Designing a nanobody against a Noviherbaspirillum DUF3077 protein

A tyrosine on a helix of the target, a DUF3077 domain-containing protein from Noviherbaspirillum, offers a binder both a ring to lean on and a hydrogen-bonding group. The binder here is a nanobody. All structures and outcomes below are computed, not measured.

Target sequence: MTPKQPKPIAELSAEAYRMCIHRIELGMVDTASMDTQQLMHQTIRYAVASAKCQEARQALEQALLDTRLN

Starting nanobody: EVQLVESGGGLVRAGGSLRLSCAASLRTRNFSHSITGWFRQDPGKEREFVAAILWSDGSPSYPDSVKGRFTISKDNARNAVYLQMNNLKPEDTAVYYCAVILIFPKIPEFLDYWGQGTQVTVSS

A model of the two together, with the target as the first chain:
Amino acid sequence: MTPKQPKPIAELSAEAYRMCIHRIELGMVDTASMDTQQLMHQTIRYAVASAKCQEARQALEQALLDTRLN
Amino acid sequence: EVQLVESGGGLVRAGGSLRLSCAASLRTRNFSHSITGWFRQDPGKEREFVAAILWSDGSPSYPDSVKGRFTISKDNARNAVYLQMNNLKPEDTAVYYCAVILIFPKIPEFLDYWGQGTQVTVSS
């Protein structure tokens, strides 16, 4: 059985928290000592995590808005 | 604040080529401490890294899936980054996003800015 139902608010909140904490963790690094390959790698990881954080936040915000309208 | 505009997407047959452009209508000054990258995404999937370039020395990076086919380059005078995509495959079909990531060497902090995306469709 595939999940067709929207995710519960609690699950969306936990996902947003987890993704956005991961983004923060990736951003809390000292880049001054990195060589070019390390810097590229870390920055790419950060960018992907940032996109996931934003996506999770938007899903939560939309679900909260839908709940208020209903 | 940095505003990014992607262009150059479209429909092309497998084996064909496209050139994507990402222009920064800047505001933030000093791009010399930045990385610009291209990422792509199918609906319902995660964004996938495609190419990145370090502004300070032009060093590029690519995943294996596009190496030898895609080339990223920059134009300092126009504040622009390009992605030349050759030998395109149906698997390359996606919305392509440009991102600029600012790096602060003395502070452990990144700032990221994203464009709105441009569709690339590769038909068999």
């Amino acid at each position: 059985m595939t999940p067709k139902q929207p995710k519960p608010i609690a699950e969306l909140s936990a996902e947003a928290y987890r993704m956005c904490i991961h983004r923060i963790e990736l951003g809390m690094v000292d880049t001054a000592s990195m060589d070019t390959q390390q810097l590229m790698h870390q920055t790419i990881r950060y960018a992907v995590a940032s996109a996931k954080c934003q996506e999770a936040r938007q899903a939560l915000e939309q679900a909260l808005l839908d709940t208020r309208l209903n | 604040e940095v505003q990014l505009v992607e262009s150059g997407g479209g429909l092309v047959r497998a084996g064909g080529s496209l050139r994507l452009s990402c222009a920064a209508s800047l505001r933030t000054r000093n791009f010399s401490h930045s990385i610009t990258g291209w990422f792509r995404q199918d609906p319902g999937k995660e964004r996938e890294f495609v190419a990145a370039i370090l502004w300070s020395d032009g060093s590029p990076s690519y995943p294996d899936s596009v190496k030898g086919r895609f080339t990223i380059s920059k134009d300092n005078a126009r504040n622009a980054v390009y992605l030349q995509m050759n030998n395109l495959k149906p698997e390359d079909t996606a919305v392509y996003y440009c991102a600029v990531i600012l790096i602060f060497p003395k502070i452990p902090e990144f700032l990221d800015y994203w464009g709105q995306g441009t569709q690339v469709t590769v038909s068999s």

Numbering runs sequentially along each chain, not by an antibody scheme. The tyrosine is target Y46, and the nanobody's CDR3 loop meets it through I101, F110 and D112. Binder framework residues F39, F49 and W114 cover target I44, A47, V48 and A51. Each step mutates the parent, meaning the best design so far.

Step 1. What does F110Y, in CDR3, do?

Prediction: The effect is negative, and the parent stays. Binder F110 lies against target G27, V29, T31, T43 and Y46, and its backbone forms a hydrogen bond with Y46. Tyrosine keeps the ring but adds a hydroxyl, which may be too long or too polar for this space. The variant has no reliable modelled pose, so its contacts are unknown.

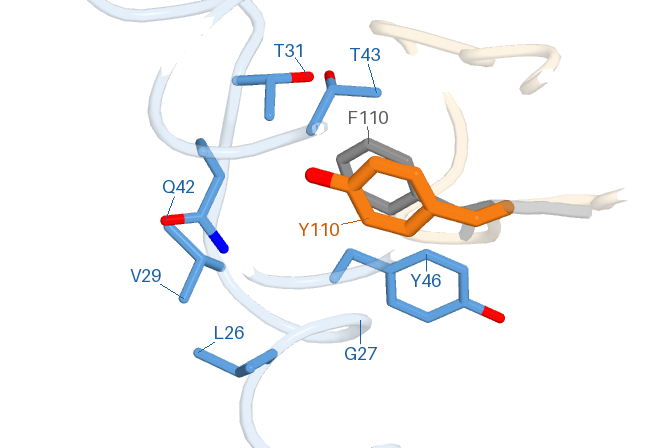
F110Y near target G27, V29, T31, T43 and Y46, with the old side chain gray, the new one orange and target residues blue. Here and below, any dashes link polar atoms that lie close in one sampled model; the discussion ignores those that don't recur across predictions.

Step 2. How does the CDR3 mutation I101Q fare?

Prediction: The variant is a far poorer predicted binder and is dropped. Binder I101 rests on target T43, Y46 and A47, whose methyl groups and ring suit a hydrocarbon partner. Glutamine cannot be placed with confidence, but a plausible cost is burying an amide with nothing to hydrogen bond to.

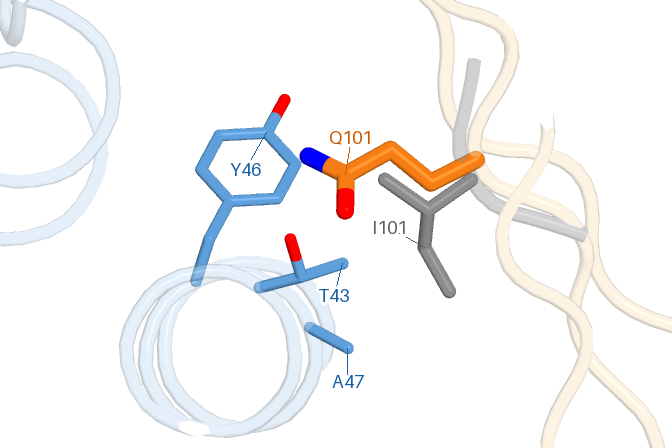
I101Q, laid onto the parent's pose, with target T43, Y46 and A47.

Step 3. What follows from F110A in CDR3?

Prediction: The effect is strongly negative, so F110 remains. The ring spans the space between the target's loop, at V29 and T31, and its helix, at T43 and Y46. Alanine's single methyl probably leaves that space empty, though no dependable pose is available to confirm it.

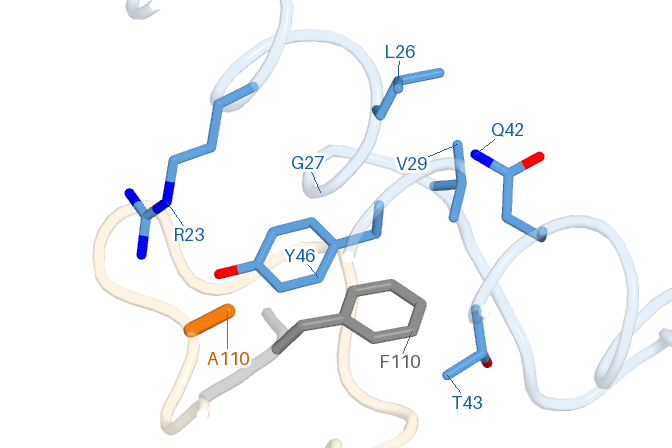
F110A, laid onto the parent's pose, with target G27, V29, T43 and Y46.

Step 4. What is the effect of A52Y, in CDR2?

Prediction: This is a much poorer predicted binder, and the parent is kept. Binder A52 touches target I44. Where a side chain as short as alanine already reaches the target, a tyrosine ring may have no room. The variant's placement is uncertain, so crowding is only an inference.

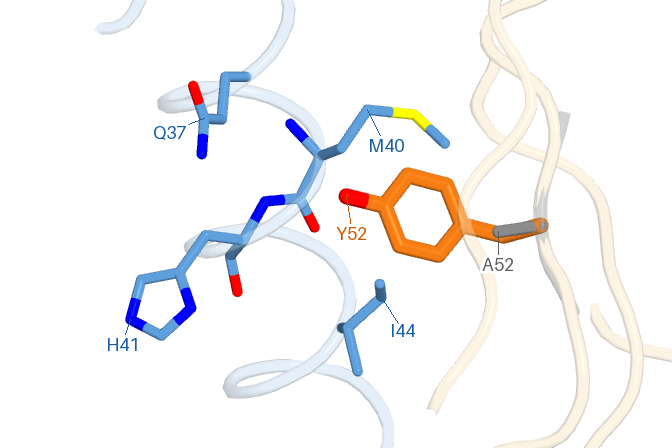
A52Y, laid onto the parent's pose, with target M40, H41 and I44.

Step 5. How does F110I, in CDR3, compare with the parent?

Prediction: The effect is large and negative, and the mutation is discarded. Isoleucine is nonpolar like phenylalanine, but it is shorter and branches next to the backbone. It may fail to fill the gap between target G27 and Y46, or disturb the binder's backbone hydrogen bond to Y46. No trustworthy pose emerges to distinguish these ideas.

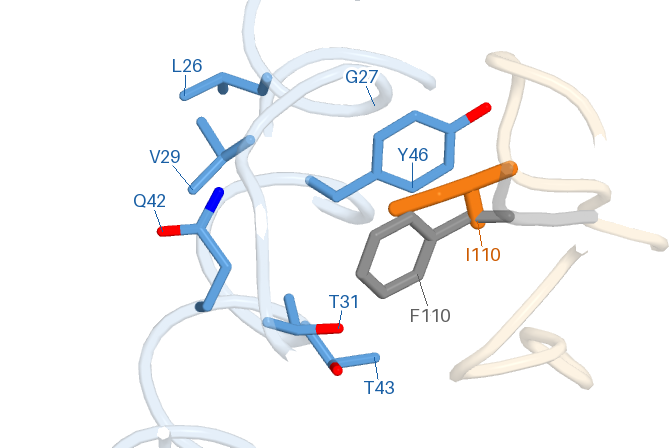
F110I with target G27, V29, T31, T43 and Y46.

Step 6. What does F110M, in CDR3, do?

Prediction: The variant is a better predicted binder and becomes the parent. M110 keeps the contacts with target G27, T43 and Y46 and the backbone hydrogen bond to Y46, while giving up V29 and T31. The gain therefore does not come from touching more residues. Taken together, the variants suggest that this position suits a long, nonpolar side chain with no branch near the backbone, and flexible methionine may settle in more easily than a rigid ring.

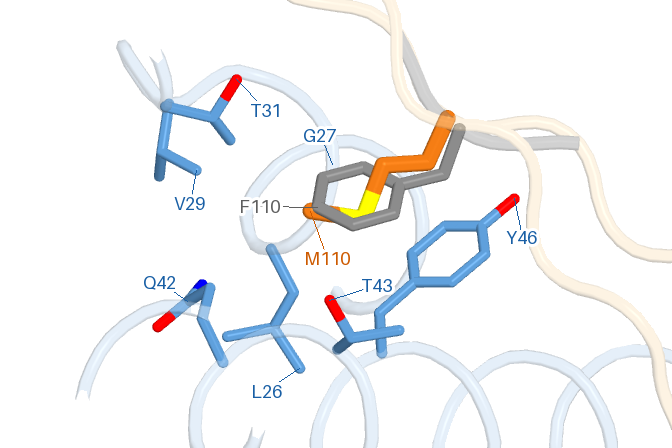
F110M with target G27, V29, T31, T43 and Y46.

Step 7. What happens with E109R in CDR3?

Prediction: The effect is positive, and R109 is carried forward. Both glutamate and arginine form a backbone-to-backbone hydrogen bond with target G27, and no new salt bridge appears. The contacts do not explain the gain. Removing a negative charge from this part of the loop may be what helps.

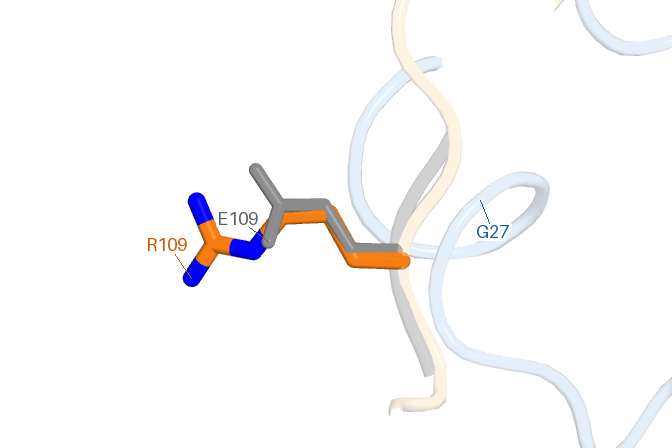
E109R with target G27.

Step 8. What is the effect of S59T, in CDR2?

Prediction: Predicted binding is about the same, so S59 stays. Serine only grazes target T36 and M40, whereas threonine, with its extra methyl, makes a firmer contact with T36. This small addition at the edge of the site appears to count for little.

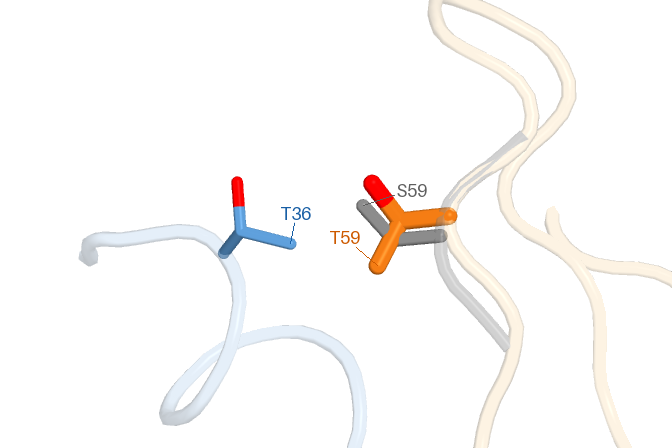
S59T with target T36.

Step 9. How does the CDR2 mutation P60T fare?

Prediction: The effect is neutral, and the parent is unchanged. Proline and threonine both just brush target M40. Replacing proline frees the backbone and adds a hydroxyl, but the interface seems to make no use of either.

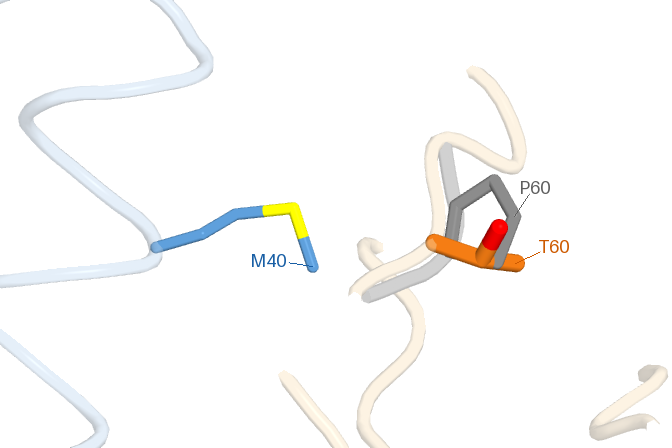
P60T with target M40.

Step 10. What follows from F31V in CDR1?

Prediction: The variant is neither a better nor a poorer predicted binder, and it is not kept. Neither side chain has a consistent contact with the target. Nearby, binder H33 takes over from binder I35 in touching target L39, an exchange that seems to leave things even.

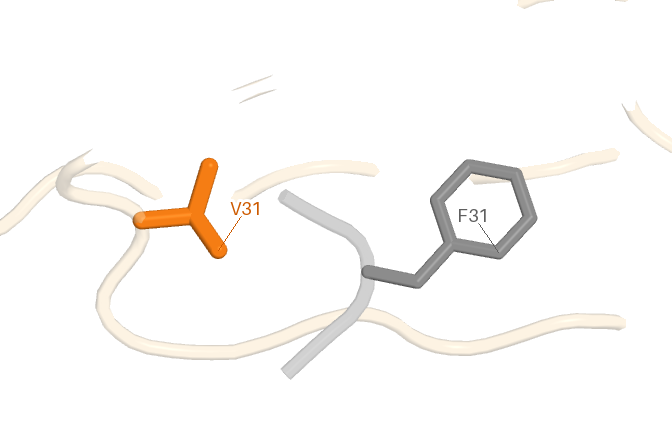
F31V, with the parent laid onto the new pose and no target residue close enough to draw.

Step 11. What do P60T in CDR2 and P105V in CDR3 do together?

Prediction: The pair gives a better predicted binder, and both mutations enter the parent. T60 still only brushes target M40. P105 skims target T31 and A32, whereas V105 sits against A32, a good nonpolar match. Elsewhere, binder P108 gains target D30, binder I103 loses target T31, and target L39 again passes from binder I35 to H33. Since P60T alone is neutral, P105V is the likelier source of the gain, but it is not tested alone and the two may act together.

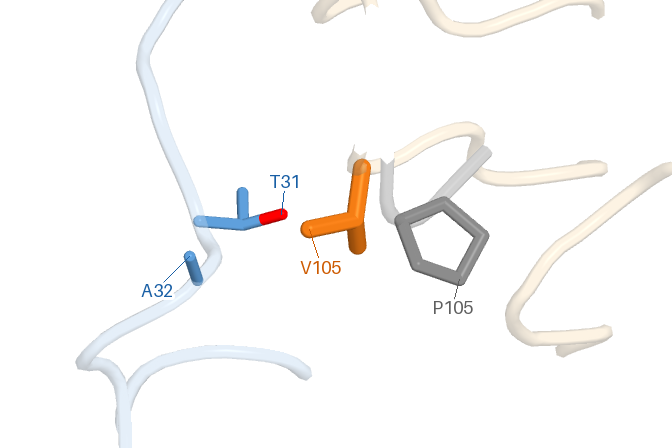
P105V with target T31 and A32.

Step 12. How does D112T, in CDR3, compare with the parent?

Prediction: The effect is negative, so D112 is retained. The aspartate forms a salt bridge with target R23, hydrogen bonds to target Y46 and S50, and lies against Y46. Threonine, being uncharged, replaces all this with a contact to target A47. Binder I101 also loses target Y46, I103 loses target T43, and M110 loses a backbone hydrogen bond it has in the parent with target G27. The carboxylate thus appears to steady much of CDR3.

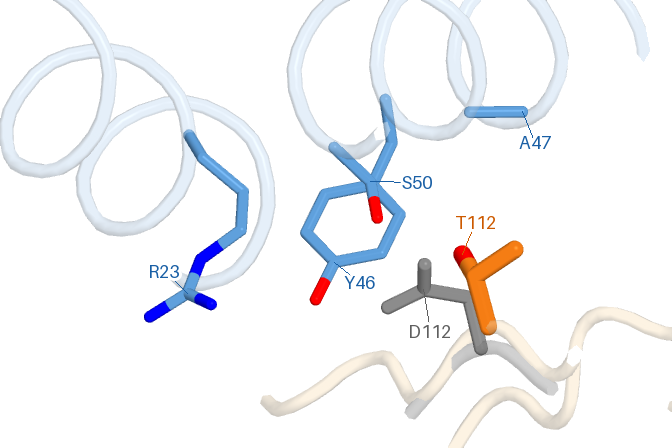
D112T with target R23, Y46, A47 and S50.

Step 13. What happens with R109M in CDR3?

Prediction: There is no real change in predicted binding, and R109 stays. Methionine keeps the backbone hydrogen bond with target G27. Because an uncharged residue does as well as arginine, the gain in step 7 more likely reflects losing glutamate than acquiring a positive charge.

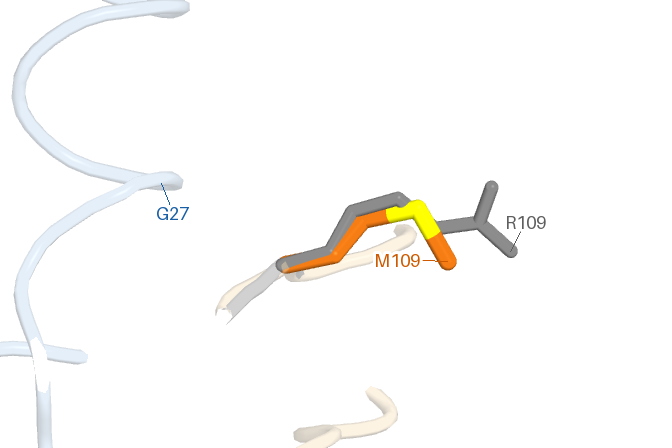
R109M with target G27.

Step 14. What do A52D in CDR2 and I101P in CDR3 do together?

Prediction: The result is a far poorer predicted binder, and neither mutation is kept. In the parent, A52 lightly touches target M40 and I44, while I101 rests on target T43, Y46 and A47. Aspartate would bring a charge to a nonpolar patch, and proline would shorten the side chain and constrain the loop. The pose is unreliable and the mutations arrive together, so the loss cannot be assigned to either.

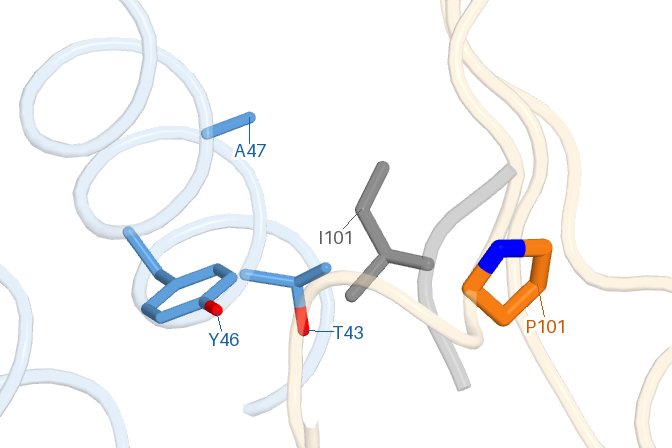
I101P, laid onto the parent's pose, with target T43, Y46 and A47.

Step 15. What is the effect of H33Y, in CDR1?

Prediction: The effect is negligible, and H33 remains. Histidine and tyrosine both lean on target L39. Either flat ring seems able to cover the leucine, with no evident benefit from the larger one.

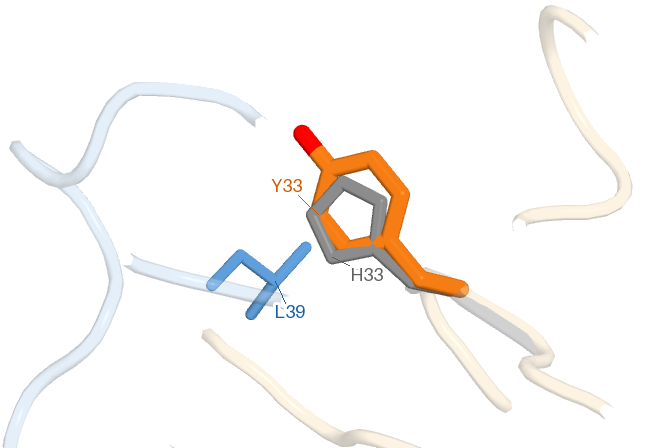
H33Y with target L39.

Step 16. How does the CDR2 mutation L54W fare?

Prediction: It makes a poorer predicted binder, and the parent stands. Leucine has only glancing contact with target T36, L39 and M40, and tryptophan presses against all of them. However, binder I103 loses target T43. The bulky ring may gain its contacts at the expense of how CDR3 sits, so more local contact need not improve a design.

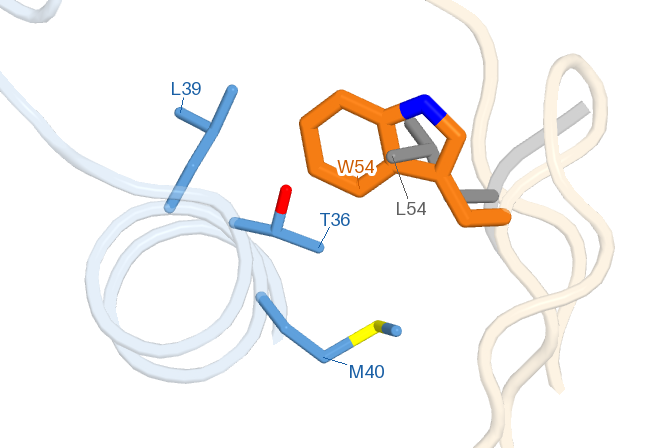
L54W with target T36, L39 and M40.

The best design overall is the one from step 11, carrying P60T, P105V, E109R and F110M. It is a far better predicted binder than the starting nanobody, and its interface is modelled with confidence.

Final sequence: EVQLVESGGGLVRAGGSLRLSCAASLRTRNFSHSITGWFRQDPGKEREFVAAILWSDGSTSYPDSVKGRFTISKDNARNAVYLQMNNLKPEDTAVYYCAVILIFVKIPRMLDYWGQGTQVTVSS

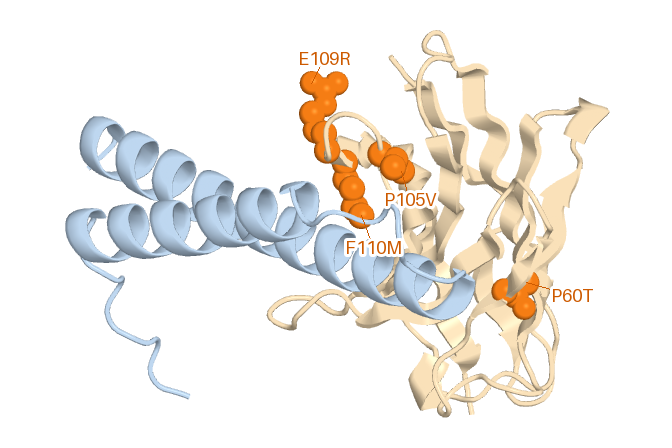
The whole final complex, with the target pale blue, the binder pale orange and side chains that differ from the start as orange spheres.

What does this target want from a binder? The predictions favor a closely fitted CDR3 around target Y46. Binder position 110 does best with a long, flexible, nonpolar methionine, with phenylalanine next. Position 101 favors its nonpolar isoleucine against target T43, Y46 and A47, and position 112 its aspartate facing target R23, Y46 and S50. Position 109 binds target G27 through its backbone and does better with arginine or methionine than with glutamate. Valine at 105, accepted alongside T60, covers target A32.

In the model, binder framework residues F39, F49 and W114 supply aromatic cover for the target helix, while binder E46 pairs with target K52 and binder Q41 with target E55; these positions are untested. Binder positions 31, 33, 59 and 60 tolerate the single mutations tried without benefiting from them. The predictions argue against tyrosine, alanine or isoleucine at 110, glutamine at 101, losing the carboxylate at 112, and large rings at 52 or 54.